Interviewer: The target is an SGNH hydrolase-type esterase domain-containing protein from Actinomycetes: MVFSFGVNDTTVEGGAPRVDPHVSVENLAAMLAGCAARGWRALVVGPPPIDDADQNARTAALDRRFAAVCRSAGVEYVPVLDALVADPVWMQQVRDGDGAHPDSGGYRTLAALVRPVWEEWTTMVRSEGR

The starting nanobody, numbered sequentially along its chain, is: QVQLQESGGGLVQAGGSLRLSCAASERTDDISLMGWFRQGPGKEREFAAAISWSGRNTYYADSVKGRFTISRDNDKNTVYLQMNSLKPDDTAVYYCAASEFLYINTGDFPENMDYWGQGTQVTVSS

In silico complex, binder last:
């Protein structure tokens, strides 16, 4: 199972984040426990940046916490924030759009970050399942 | 920096009960996991119990399950360890510990605590 988690959790509404960071992390932990209980192997993709530096800083803090939970659960985690914030295609396309979603070029960059991890992960899952 | 202050230790007869408290500084908003470790005479420090920020997840060492209960009071930034049916083998220094990050495998807890209290002595007499 491949999950993209936490994308909207750092959005600020009324001067506070939409979801408490602790709640976001505990929700991820609960999802991973559900996968483990069902014998599902999970791959988690971290939240990408948007055109808002303050929200990206909150997302960076959340990204570190997600990585720790996934590591503790033995689940592969793909952090994408640092690479995408440095990608001029991703950042320009989110600026030119709605401030949060890129165009096909940005999504190709995201896919390129995920693909090698996904390919190695599917190899490990196949060998463990045998 | 988060500072942790334990209280509630002391001398108790076997079969008795004791409640430990750990008060955390105002930086508990950065803490995802809090718990208790203990070190008995001549033994290595071992995990006893832990609780997540929301209280949704609790963790216990096999040696204390059913006898110890961990809880938290978010209004007071305090975590409690209710210890019932105490045995002489429970004699130890009990340390409060906390981590900025949530871990869900108890094997990860000893190496990943960011903050430690000074410890409180619990002595269980025969």
């Amino acid at each position: 199972m491949v999950f993209s988690f936490g994308v909207n959790d750092t959005t600020v509404e009324g001067g506070a984040p939409r979801v408490d960071p602790h709640v976001s992390v505990e929700n991820l932990a609960a999802m991973l426990a559900g996968c483990a209980a069902r014998g599902w192997r999970a791959l988690v993709v971290g939240p990408p940046p948007i055109d808002d530096a303050d929200q990206n800083a909150r997302t960076a803090a959340l990204d570190r916490r997600f990585a720790a939970v996934c590591r503790s659960a033995g689940v592969e985690y793909v952090p994408v924030l640092d690479a995408l914030v440095a990608d001029p295609v991703w950042m320009q396309q989110v600026r030119d759009g709605d401030g949060a979603h890129p165009d096909s070029g940005g999504y190709r960059t995201l896919a390129a970050l995920v693909r090698p991890v996904w390919e190695e992960w599917t190899t490990m899952v196949r060998s463990e399942g045998r | 920096q988060v500072q942790l202050q334990e209280s509630g230790g002391g001398l108790v007869q076997a079969g008795g009960s004791l409640r430990l408290s750990c008060a955390a500084s105002e930086r508990t908003d950065d803490i995802s996991l809090m718990g208790w470790f203990r070190q008995g005479p001549g033994k290595e420090r071992e995990f006893a119990a832990a609780i997540s920020w929301s209280g949704r997840n609790t963790y216990y060492a096999d040696s204390v399950k059913g006898r110890f209960t961990i809880s938290r009071d978010n209004d007071k930034n305090t975590v409690y360890l209710q210890m019932n049916s105490l045995k002489p083998d429970d004699t130890a220094v009990y340390y409060c510990a906390a981590s900025e990050f949530l871990y869900i495998n108890t094997g990860d807890f000893p190496e990943n605590m960011d903050y430690w209290g000074q410890g409180t002595q619990v002595t269980v007499s025969s």

Where does it sit?

Designer: On a mostly helical patch. CDR1 reaches target H22 and R65, CDR2 meets H22 and E26, and CDR3 lies across V25, E26 and residues from R64 to A73. All structures and binding effects here are computed, not measured.

Interviewer: Do R56T, E100D and F101N raise, lower or preserve binding?

Designer: They lower predicted binding. In CDR2, T56 only grazes target E26, where arginine rested. In CDR3, D100 loses a backbone hydrogen bond to target R65, and N101 keeps only A68 of the R64, R65 and A68 surface that phenylalanine covered. The smaller side chains probably lack reach.

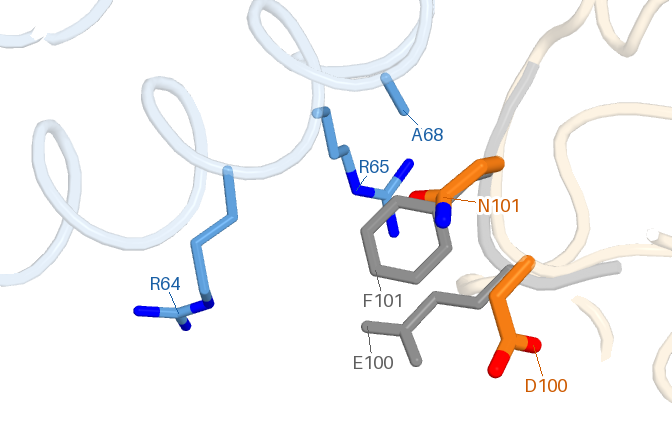
Binder changes F101N and E100D near target R64, R65 and A68, with old side chains gray, new ones orange and target residues blue. The close-ups each come from a single predicted structure, whose polar contacts are dashed; the discussion ignores those that don't recur across predictions.

Interviewer: How does the I31H, R56H, L102W mutant compare with the start?

Designer: It is predicted to bind far more weakly, with no reliable placement. Binder L102 sits against target V25, E26 and V69, where tryptophan may fit poorly, though either histidine could contribute.

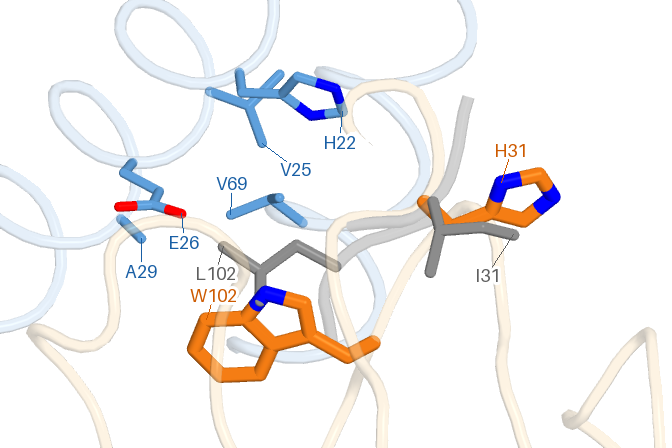
L102W and I31H, laid onto the earlier design's pose, near target H22, V25, E26, A29 and V69.

Interviewer: Gain, loss or no change from S54T, I104V and T106P?

Designer: A predicted gain, making this the current lead. In CDR2, T54 keeps serine's hydrogen bonds to target E26 and adds packing, plausibly through its methyl group. In CDR3, V104 preserves isoleucine's contacts with target S72 and A73, while position 106 still has no steady contact. No change can be credited alone.

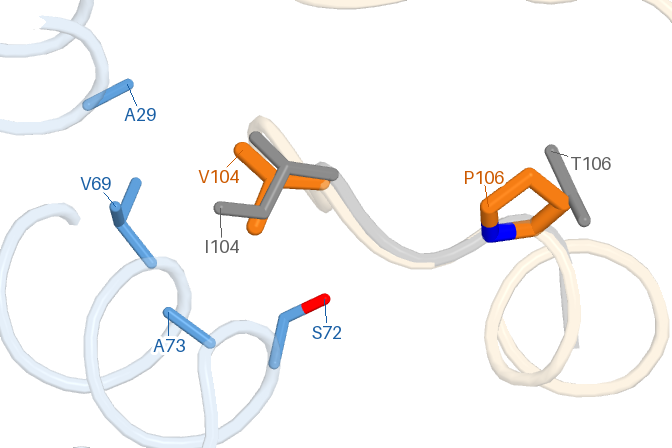
I104V and T106P near target A29, V69, S72 and A73.

Interviewer: What's the outcome of R56Q, L102F and V104D?

Designer: A predicted reduction. Q56 loses arginine's hydrogen bonds to target E26 and N27, and F102 trades E26 for A29. D104 gives up valine's hold on target S72 and A73, perhaps because a charge suits that small nonpolar contact poorly. Binder N105 also loses its bond to S72.

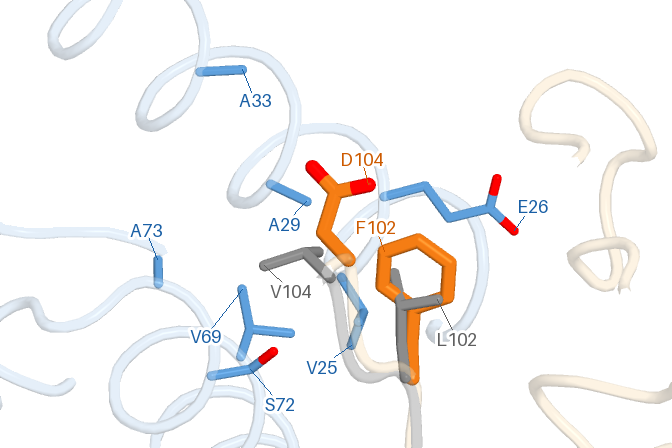
L102F and V104D near target V25, E26, A29, V69, S72 and A73.

Interviewer: Would I31T, F101A and L102A be worth keeping?

Designer: No, predicted binding falls sharply, and the placement becomes uncertain. In the current lead, I31 makes a backbone hydrogen bond to target H22, while F101 and L102 cover R65, A68, V25 and V69. Alanines probably remove too much hydrophobic surface.

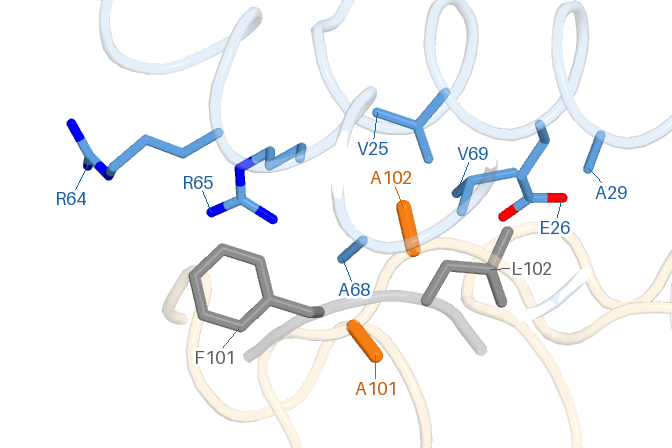
L102A and F101A, laid onto the earlier design's pose, near target V25, E26, R65, A68 and V69.

Interviewer: Do F101Y, L102P and N112L bring stronger binding?

Designer: No, modelled binding is much weaker, with no trustworthy arrangement. Binder N112 has no steady contact to lose, so I suspect the other positions: tyrosine adds a hydroxyl where phenylalanine meets target R65 and A68, and proline may distort CDR3.

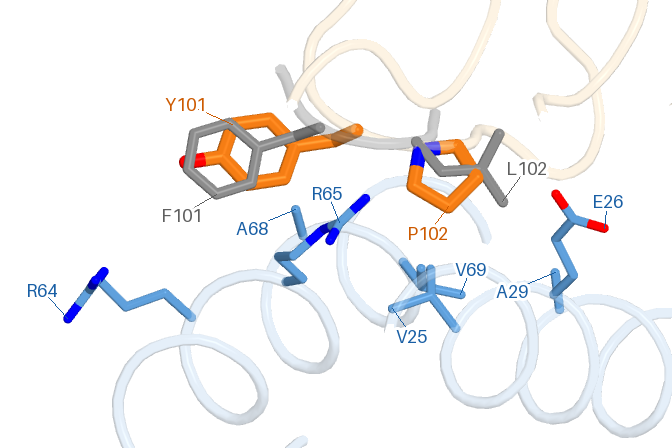
L102P and F101Y near target V25, E26, R65, A68 and V69.

Interviewer: Which way do T54G, V104I and D108E move binding?

Designer: Down, in the prediction. G54 retains only the backbone bond to target E26, while I104 matches valine's contacts. E108 keeps a hydrogen bond to target S72 and gains a salt bridge with R71, but binder Y103 and N105 lose their S72 contacts. The bridge apparently cannot compensate.

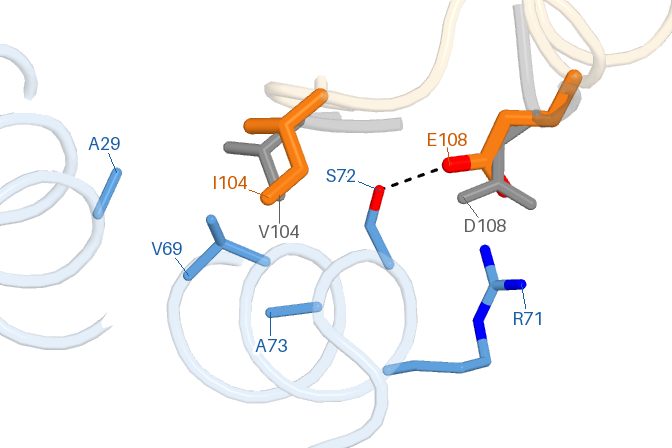
V104I and D108E near target V69, R71, S72 and A73.

Interviewer: How does S52Y, W53L, V104L compare with the current lead?

Designer: Expected binding is far weaker, and no convincing complex emerges. Binder S52 hydrogen-bonds to target E26, and W53 lies against D20 and H22. Tyrosine may crowd the first spot and leucine underfill the second; the effect of L104 beside target S72 is unclear.

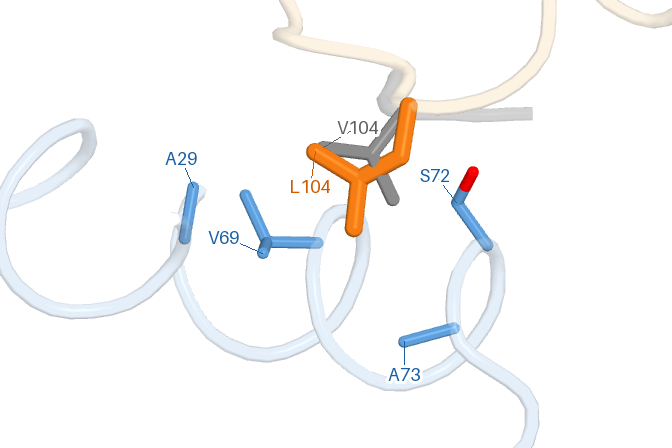
V104L near target A29, V69, S72 and A73.

Interviewer: Gain or loss from S32A, P110L and E111P?

Designer: A predicted gain, so this becomes the current lead. In CDR1, A32 loses serine's hydrogen bond to target R65, and I31 loses its bond to H22. CDR3 positions 110 and 111 have no steady contact before or after. The contacts don't explain the gain; altered loop shape is one guess.

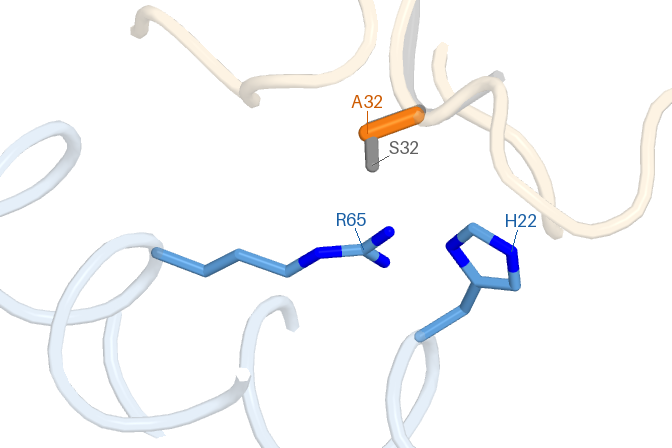
S32A near target H22 and R65.

Interviewer: What comes of D30E, A32T and W53S?

Designer: A reduction in computed binding. E30 loses aspartate's backbone bond to target R65, and T32, like alanine, only brushes the surface. S53 still meets target H22 but loses D20 and the backbone bond to E26, suggesting the broad ring helps. Binder E100 gains a salt bridge with R65, to no net benefit.

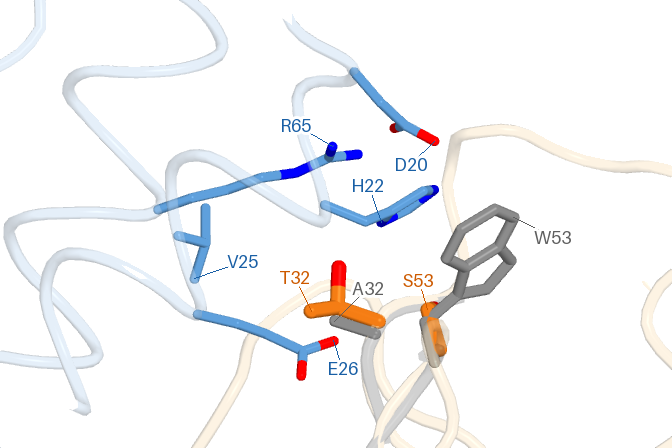
W53S and A32T near target D20, H22, V25, E26 and R65.

Interviewer: Are S52R, N105E and D108N worth adopting?

Designer: No, predicted binding declines steeply, without a dependable placement. All three alter hydrogen-bonding positions: binder S52 meets target E26, while N105 and D108 meet S72. Arginine complements glutamate's charge but may be too large here.

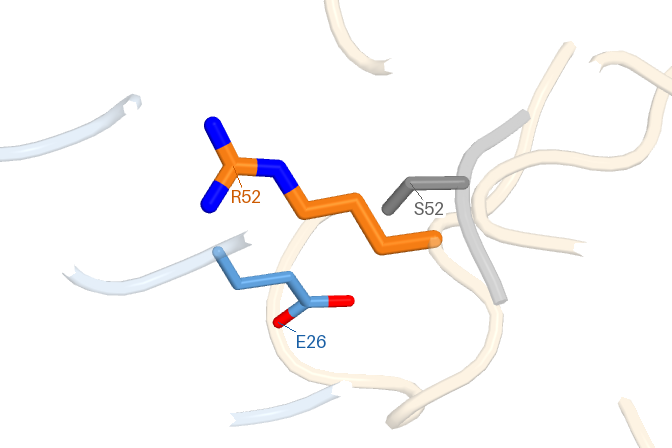
S52R near target E26.

Interviewer: Do T28N, I31L and E100Q strengthen binding?

Designer: No, the prediction about matches the current lead, which stays. N28 loses a faint contact with target H22, and L31 skims it as isoleucine does. Q100 gains a backbone bond to target R65. These positions seem peripheral.

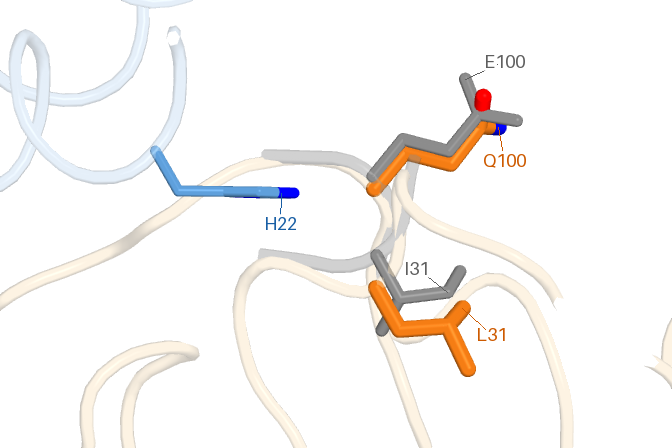
E100Q and I31L, with target H22.

Interviewer: Do T54Q, Y103N and N105S raise or lower binding?

Designer: They lower predicted binding greatly. Q54 reaches target H22 and V23 but keeps only its backbone hydrogen bond to E26. N103 largely loses tyrosine's contact with target S72, while S105 preserves the backbone bond there. Binder R56 gains contacts, so broader contact apparently cannot replace those losses.

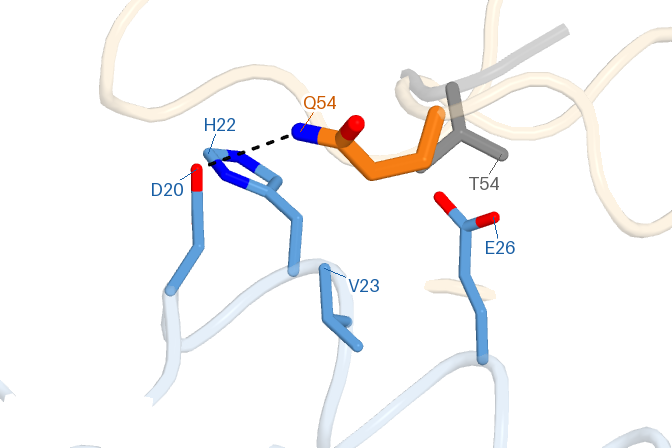
T54Q near target D20, H22, V23 and E26.

Interviewer: How does the T54N, F101M, L102Y mutant bind?

Designer: More weakly than the current lead, by prediction. N54 and M101 keep their predecessors' contacts, but Y102, like phenylalanine earlier, trades target E26 for A29. Binder S52 loses its bond to E26, and R56 its E26 packing and N27 bond, suggesting that CDR2 sits less snugly.

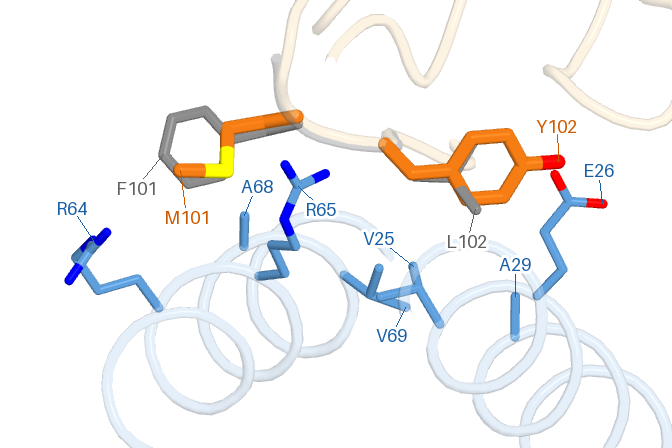
L102Y and F101M near target V25, E26, A29, R65, A68 and V69.

Interviewer: Gain, loss or no change from I31Q, T54N and E100L?

Designer: A predicted loss. Q31 still only skims target H22, and L100 gains a backbone bond to R65. This time N54 touches target E26 without hydrogen bonding. Binder S52 and R56 lose the same contacts as in the previous mutant, which casts suspicion on the shared T54N.

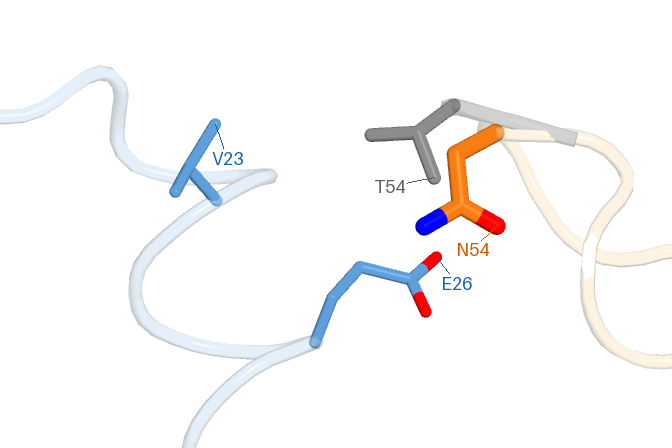
T54N near target V23 and E26.

Interviewer: Which design is best overall?

Designer: The one carrying S32A, S54T, I104V, T106P, P110L and E111P. It is predicted to bind far better than the start, with moderate confidence in the interface: QVQLQESGGGLVQAGGSLRLSCAASERTDDIALMGWFRQGPGKEREFAAAISWTGRNTYYADSVKGRFTISRDNDKNTVYLQMNSLKPDDTAVYYCAASEFLYVNPGDFLPNMDYWGQGTQVTVSS

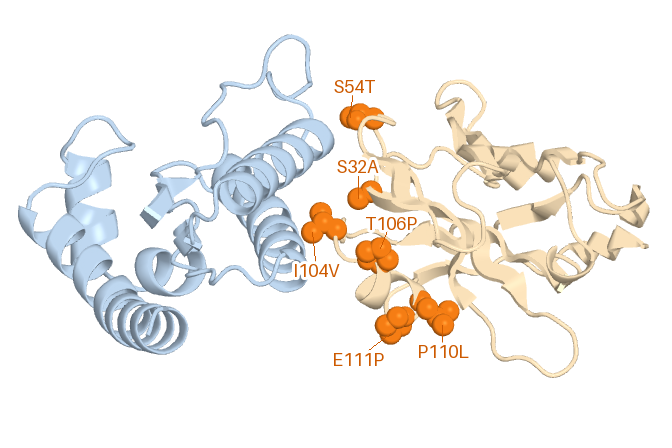
The whole final complex, with the target pale blue, the binder pale orange and side chains that differ from the start as orange spheres.

Interviewer: What does this target want from a binder?

Designer: The predictions favor surrounding target E26 with small hydroxyl side chains at binder 52 and 54 and arginine at 56, with W53 covering target D20 and H22. In CDR3, they favor aromatic F101 against target R64, R65 and A68, and aliphatic L102 against V25 and V69. Target S72 and A73 suit compact, nonpolar V104, with Y103, N105 and D108 also holding S72.

Since changes come in groups, individual preferences remain inferences. Still, the predictions argue against bulk at binder 52, shrinking 53 or 101, rings or alanine at 102, charge at 104, and trading the hydrogen bonds around target E26 and S72 for new contacts elsewhere.